Researcher: The target is the ribosomal N-acetyltransferase YdaF from the Terrabacteria group, possibly just one domain of it: MKQILTNFSKNFVEKRGIKWGIELKGTDGIIGTIGFQEWFHEHKRAELSYALFPNYWGKGYATEAVSKVISYGFKELDLTRIGAIVFIENKASNKLLTNLGFKKEGILRDYMYQNDVSFDTNLYSLLSVKP

The starting binder is an antibody Fv: VH: EVQLVESGGGLVQPGGSLRLSCAASGFTSDSSQMHWVRQAPGKGLEWVAYIIPSTGKIDYADSVKGRFTISADTSKNTAYLQMNSLRAEDTAVYYCSRDEVDEENGIQRFYWGQGTLVTVSS VL: DIQMTQSPSSLSASVGDRVTITCRASQAIDDYLAWYQQKPGKAPKLLIYAADYLDSGVPSRFSGSGSGTDFTLTISSLQPEDFATYYCQSYLGYLTFGQGTKVEIK

How does it sit?

Modeller: All structures and outcomes here come from prediction, with nothing measured in a lab. HC and LC mark the binder's heavy and light chains, numbered sequentially rather than by an antibody scheme.

The Fv lies against the target's helices. HC Gln33 hydrogen-bonds to the backbone of target Asn99, the HC Gly106 backbone bonds to the same residue, and HC Gln108 rests against it. In CDR-H2, HC Ile52, Thr55 and Lys57 together cover target Ile70, Leu100 and Leu126. HC Glu103 meets the target's loop at Lys59 and Gly60. LC Asp31 forms a salt bridge with target Lys95, and LC Tyr32 lies against target Thr98.

Researcher: How does predicted affinity change with HC T55I and D102K?

Modeller: Predicted affinity falls. HC Thr55 contacts target Ile70, Leu100 and Leu126, while HC Asp102 in CDR-H3 has no stable partner. One edit removes a hydroxyl and the other reverses a charge. The variant has no reliable pose, and I can't separate their effects. The starting Fv remains the working design.

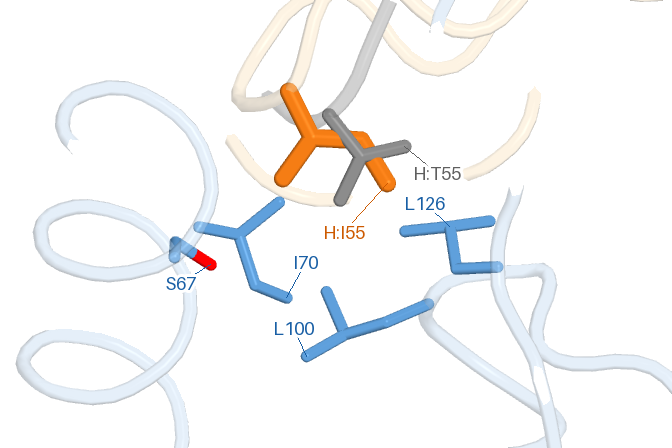
HC T55I beside target Ser67, Ile70, Leu100 and Leu126, with the old side chain gray, the new one orange and target residues blue. Throughout, dashed lines are the polar contacts of just the one model drawn; the text counts only contacts that most of the models share.

Researcher: Where does HC Q108E stand against the working design?

Modeller: Behind it in predicted binding, so the edit is dropped. HC Gln108 in CDR-H3 rests on target Asn99, and glutamate leaves the pose uncertain. The shape is similar, so the cost may come from putting a charge there or losing the amide's hydrogen-bond donor.

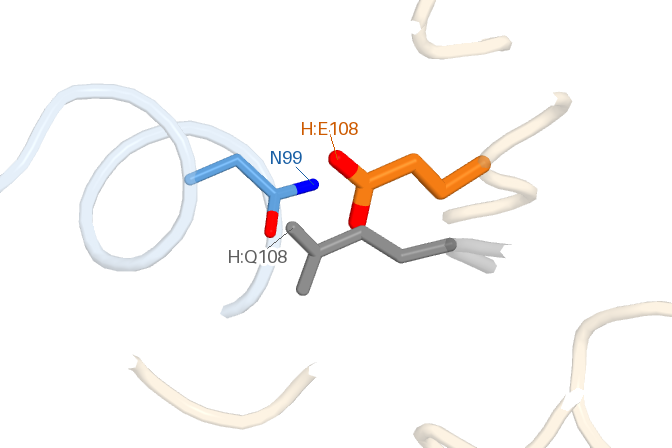
HC Q108E beside target Asn99.

Researcher: Are HC M34N and T55I together favourable for binding?

Modeller: Yes, they are predicted to be favourable, and both enter the working design. HC 34 in CDR-H1 has no lasting target contact as either residue. HC Ile55 sits against target Ser67 and Ile70, where threonine reached Ile70, Leu100 and Leu126. A nonpolar side chain plausibly suits this largely hydrophobic patch, but T55I has now appeared in a losing pair and a winning one, so it can't take the credit alone.

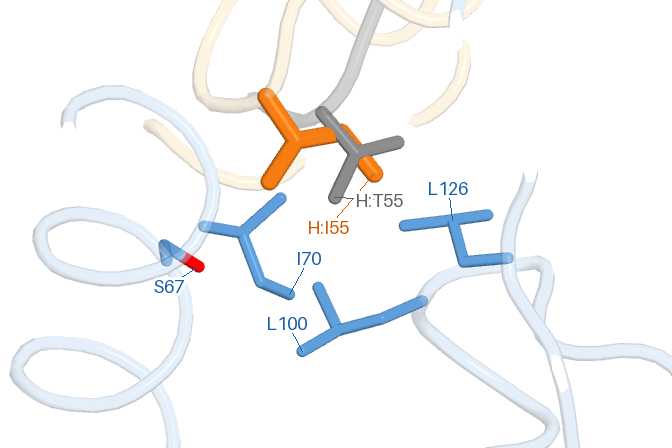
HC T55I with target Ser67, Ile70, Leu100 and Leu126.

Researcher: What binding outcome is expected for LC Y32N?

Modeller: Binding is likely much impaired, and tyrosine stays. In the working design, LC Tyr32 in CDR-L1 lies on target Thr98 and hydrogen-bonds to Asn99. Asparagine gives no dependable pose, probably because it lacks the ring's surface and the reach to do both jobs.

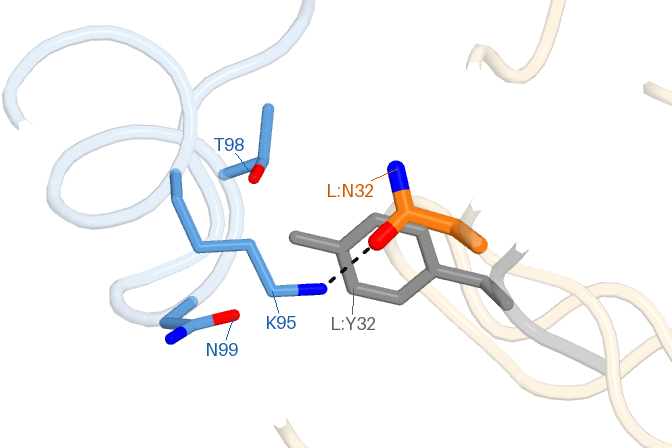
LC Y32N near target Lys95, Thr98 and Asn99.

Researcher: What do HC S29D and V101I do to predicted affinity?

Modeller: Predicted affinity falls sharply, and neither is kept. HC Ser29 in CDR-H1 has no regular contact, and HC Val101 in CDR-H3 only grazes target Asn99. The variant's placement is uncertain. Added charge or extra bulk near Asn99 could be responsible, but such sparse contacts don't settle it.

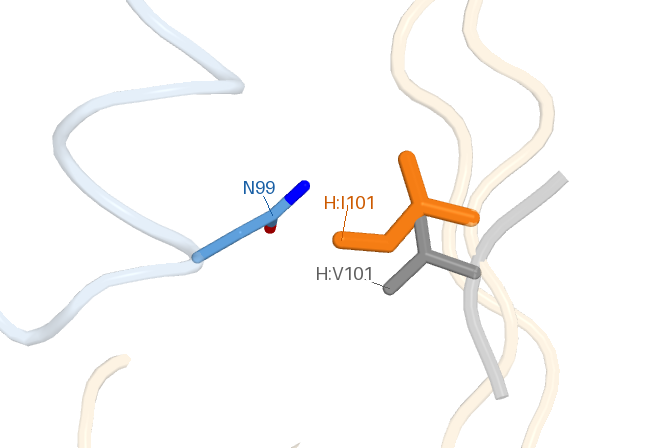
HC V101I beside target Asn99.

Researcher: Where does HC I55L stand?

Modeller: Far behind the working design in predicted binding, so isoleucine stays. HC Ile55 fits against target Ser67 and Ile70, whereas leucine yields no trustworthy pose. They are equally large and both hydrophobic, which points to shape. Isoleucine, like the original threonine, branches right beside the backbone, and the site may prefer that.

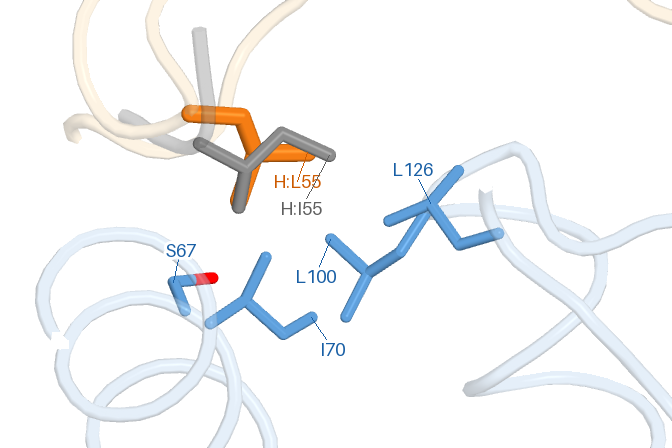
HC I55L among target Ser67, Ile70, Leu100 and Leu126.

Researcher: Is HC D30S with D99G a favourable change?

Modeller: Yes, the prediction is favourable, and both are carried forward. HC Asp30 in CDR-H1 contacts target Lys2, while serine just brushes Glu64. HC 99 in CDR-H3 has no persistent contact before or after, but HC Gln108 goes from resting on target Asn99 to hydrogen-bonding with it. Glycine might let the loop adjust, or losing an acid near target Glu64 might help. Neither edit is tested alone.

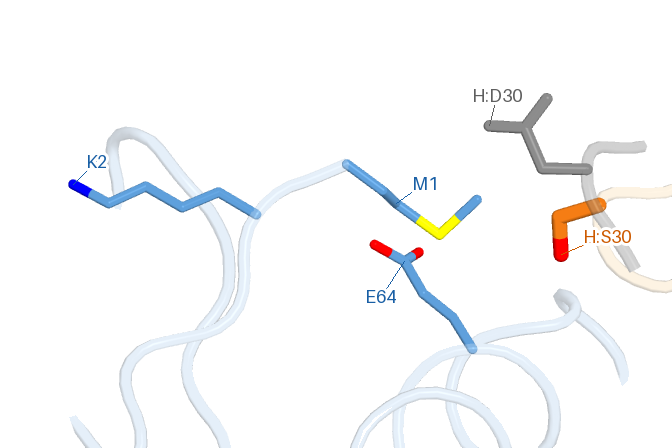
HC D30S near target Met1, Lys2 and Glu64.

Researcher: What is expected of HC S31A with Q33F?

Modeller: Binding is likely much impaired, and both are discarded. In CDR-H1, HC Ser31 hydrogen-bonds to target Ser67, and HC Gln33 to the backbone of target Asn99. Neither new side chain can make such a bond, and no reliable pose emerges. Either loss, or the ring's bulk, could explain it.

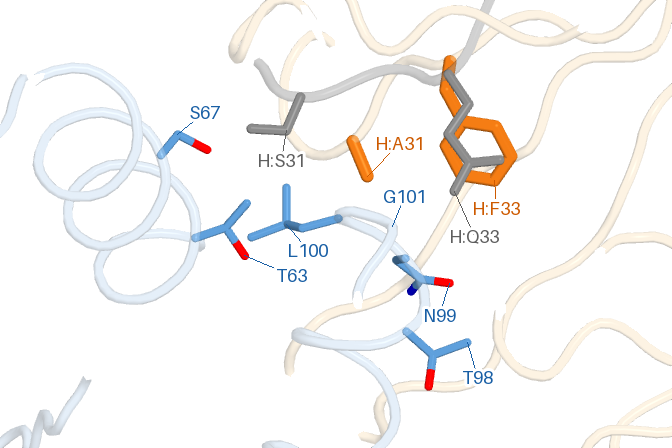
HC Q33F and S31A with target Thr63, Ser67, Thr98, Asn99, Leu100 and Gly101.

Researcher: How does predicted affinity respond to HC S31Q and G106A?

Modeller: Predicted affinity drops steeply, so the working design is unchanged. Glutamine may be too long to reproduce HC Ser31's bond to target Ser67. Alanine adds a methyl where the HC Gly106 backbone bonds to target Asn99. The pose is uncertain, and the blame can't be assigned to either.

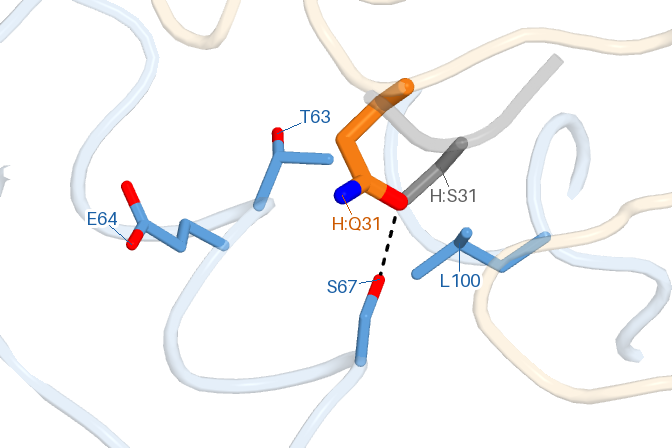
HC S31Q near target Thr63, Glu64, Ser67 and Leu100.

Researcher: Where does HC S31G with I52A stand?

Modeller: Far behind in predicted binding, and neither is retained. Glycine removes the hydroxyl that bonds to target Ser67, and alanine removes most of the side chain covering target Leu100. The variant has no convincing pose. Every replacement of HC Ser31 has fared badly, though always alongside another edit.

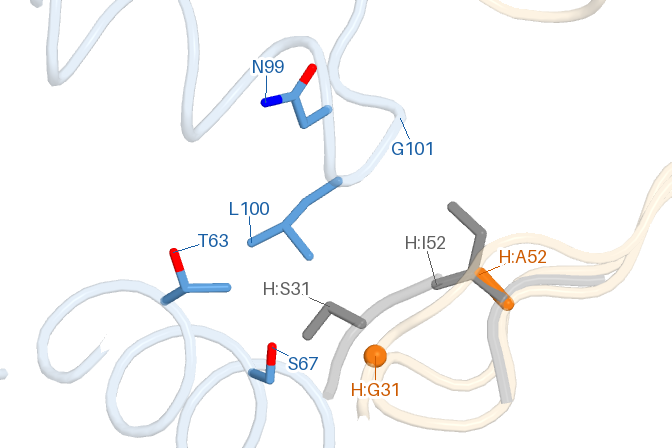
HC S31G and I52A, laid onto the earlier design's pose, with target Thr63, Ser67, Asn99, Leu100 and Gly101.

Researcher: Are HC Q33Y and I52L favourable?

Modeller: No, they are predicted to be strongly unfavourable, and both are dropped. Tyrosine puts a bulky ring where HC Gln33 reaches the backbone of target Asn99, and leucine reshapes the side chain against target Leu100. The pose is again unreliable. Both aromatics at HC 33 belong to losing pairs, which suggests a poor fit without isolating it.

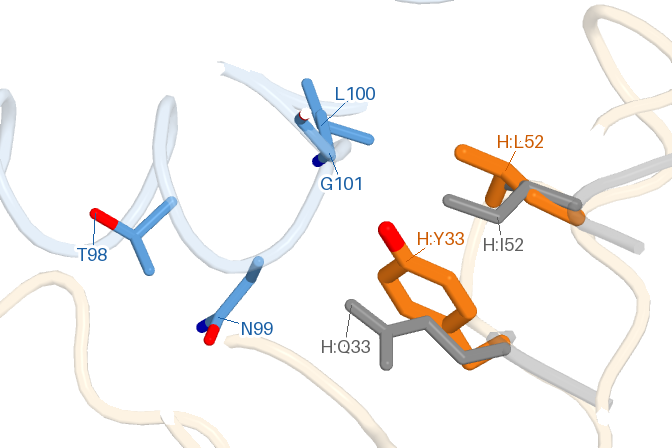
HC Q33Y and I52L beside target Thr98, Asn99, Leu100 and Gly101.

Researcher: What is the expected outcome of LC Y94E?

Modeller: Binding is likely improved, and the edit joins the working design. Neither tyrosine nor glutamate at this CDR-L3 position keeps a contact with the target, so contacts don't explain the gain.

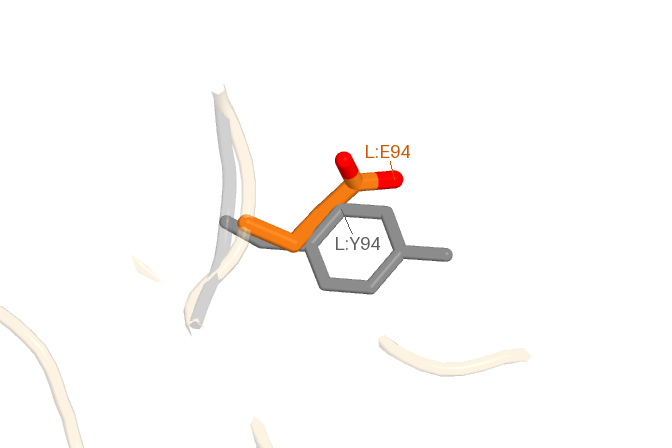
LC Y94E, with no target residue close enough to draw.

Researcher: What happens to predicted affinity with HC E100K?

Modeller: Predicted affinity rises, and lysine is kept. This CDR-H3 position has no stable target contact with either charge. Two hydrogen bonds actually disappear elsewhere, from HC Lys57 to the backbone of target Leu127, and between the backbones of HC Glu104 and target Gly58. The benefit may be indirect, perhaps through charge balance in an acidic loop.

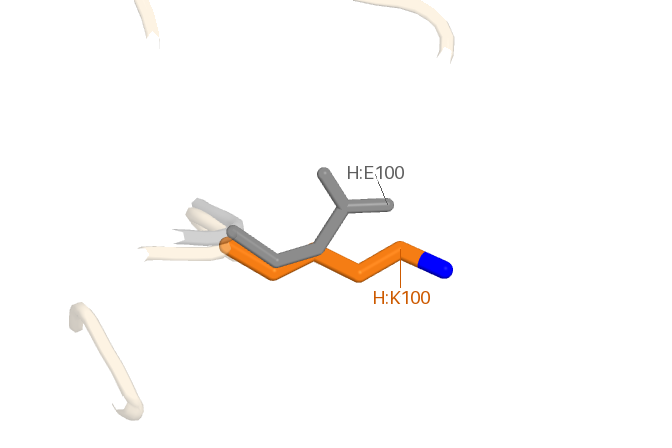
HC E100K, with no target residue near enough to show.

Researcher: Where does HC G106N stand?

Modeller: About level with the working design in predicted binding, so glycine stays. Asparagine preserves the backbone bond to target Asn99, adds a hydrogen bond to the backbone of Ala92 and leans on Lys95. HC Gln108 also gains packing against target Asn99. The position evidently has room for a side chain, but the extra contacts bring no clear predicted gain.

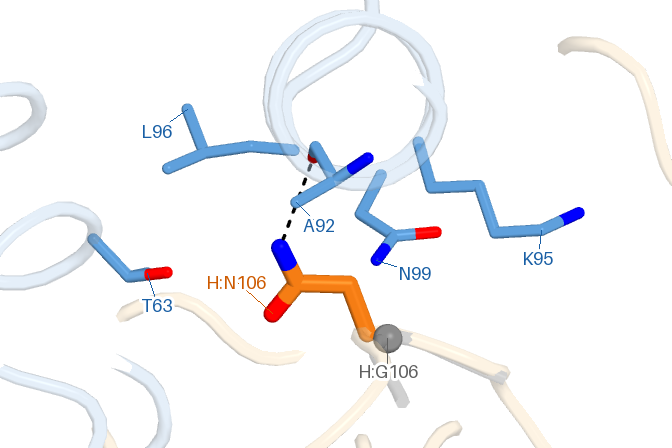
HC G106N with target Thr63, Ala92, Lys95, Leu96 and Asn99.

Researcher: Which design is best overall?

Modeller: The one carrying HC D30S, M34N, T55I, D99G and E100K with LC Y94E. It has a confidently modelled interface and is predicted to bind far better than the start. Its sequences are: VH: EVQLVESGGGLVQPGGSLRLSCAASGFTSSSSQNHWVRQAPGKGLEWVAYIIPSIGKIDYADSVKGRFTISADTSKNTAYLQMNSLRAEDTAVYYCSRGKVDEENGIQRFYWGQGTLVTVSS VL: DIQMTQSPSSLSASVGDRVTITCRASQAIDDYLAWYQQKPGKAPKLLIYAADYLDSGVPSRFSGSGSGTDFTLTISSLQPEDFATYYCQSYLGELTFGQGTKVEIK

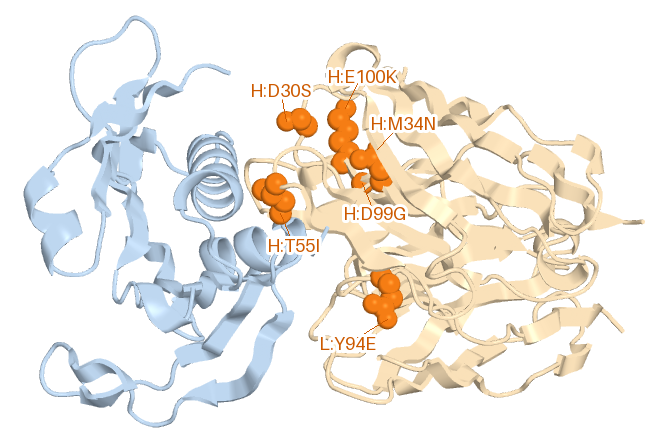
The final complex, with the target pale blue, the binder pale orange and side chains that differ from the start as orange spheres.

Researcher: What does this target want from a binder?

Modeller: The predictions favour neutral polar partners around target Asn99: HC Gln33, HC Gln108 and the backbone of HC 106, with HC Val101 alongside. Target Ser67, Ile70 and Leu100 suit closely fitted hydrophobic side chains, here HC Ile52 and Ile55, plus the small hydroxyl of HC Ser31 for Ser67. The best design also keeps LC Tyr32's ring on target Thr98, LC Asp31 and HC Ile107 at target Lys95, HC Lys57 on target Leu126, and HC Glu103 at target Lys59 and Gly60.

Single edits argue against glutamate at HC 108, leucine at HC 55 and asparagine at LC 32. Paired edits caution, less firmly, against aromatics at HC 33 and replacing HC Ser31 or Ile52. The predictions favour preserving that core while varying nearby positions without direct contacts, as with HC Lys100 and LC Glu94.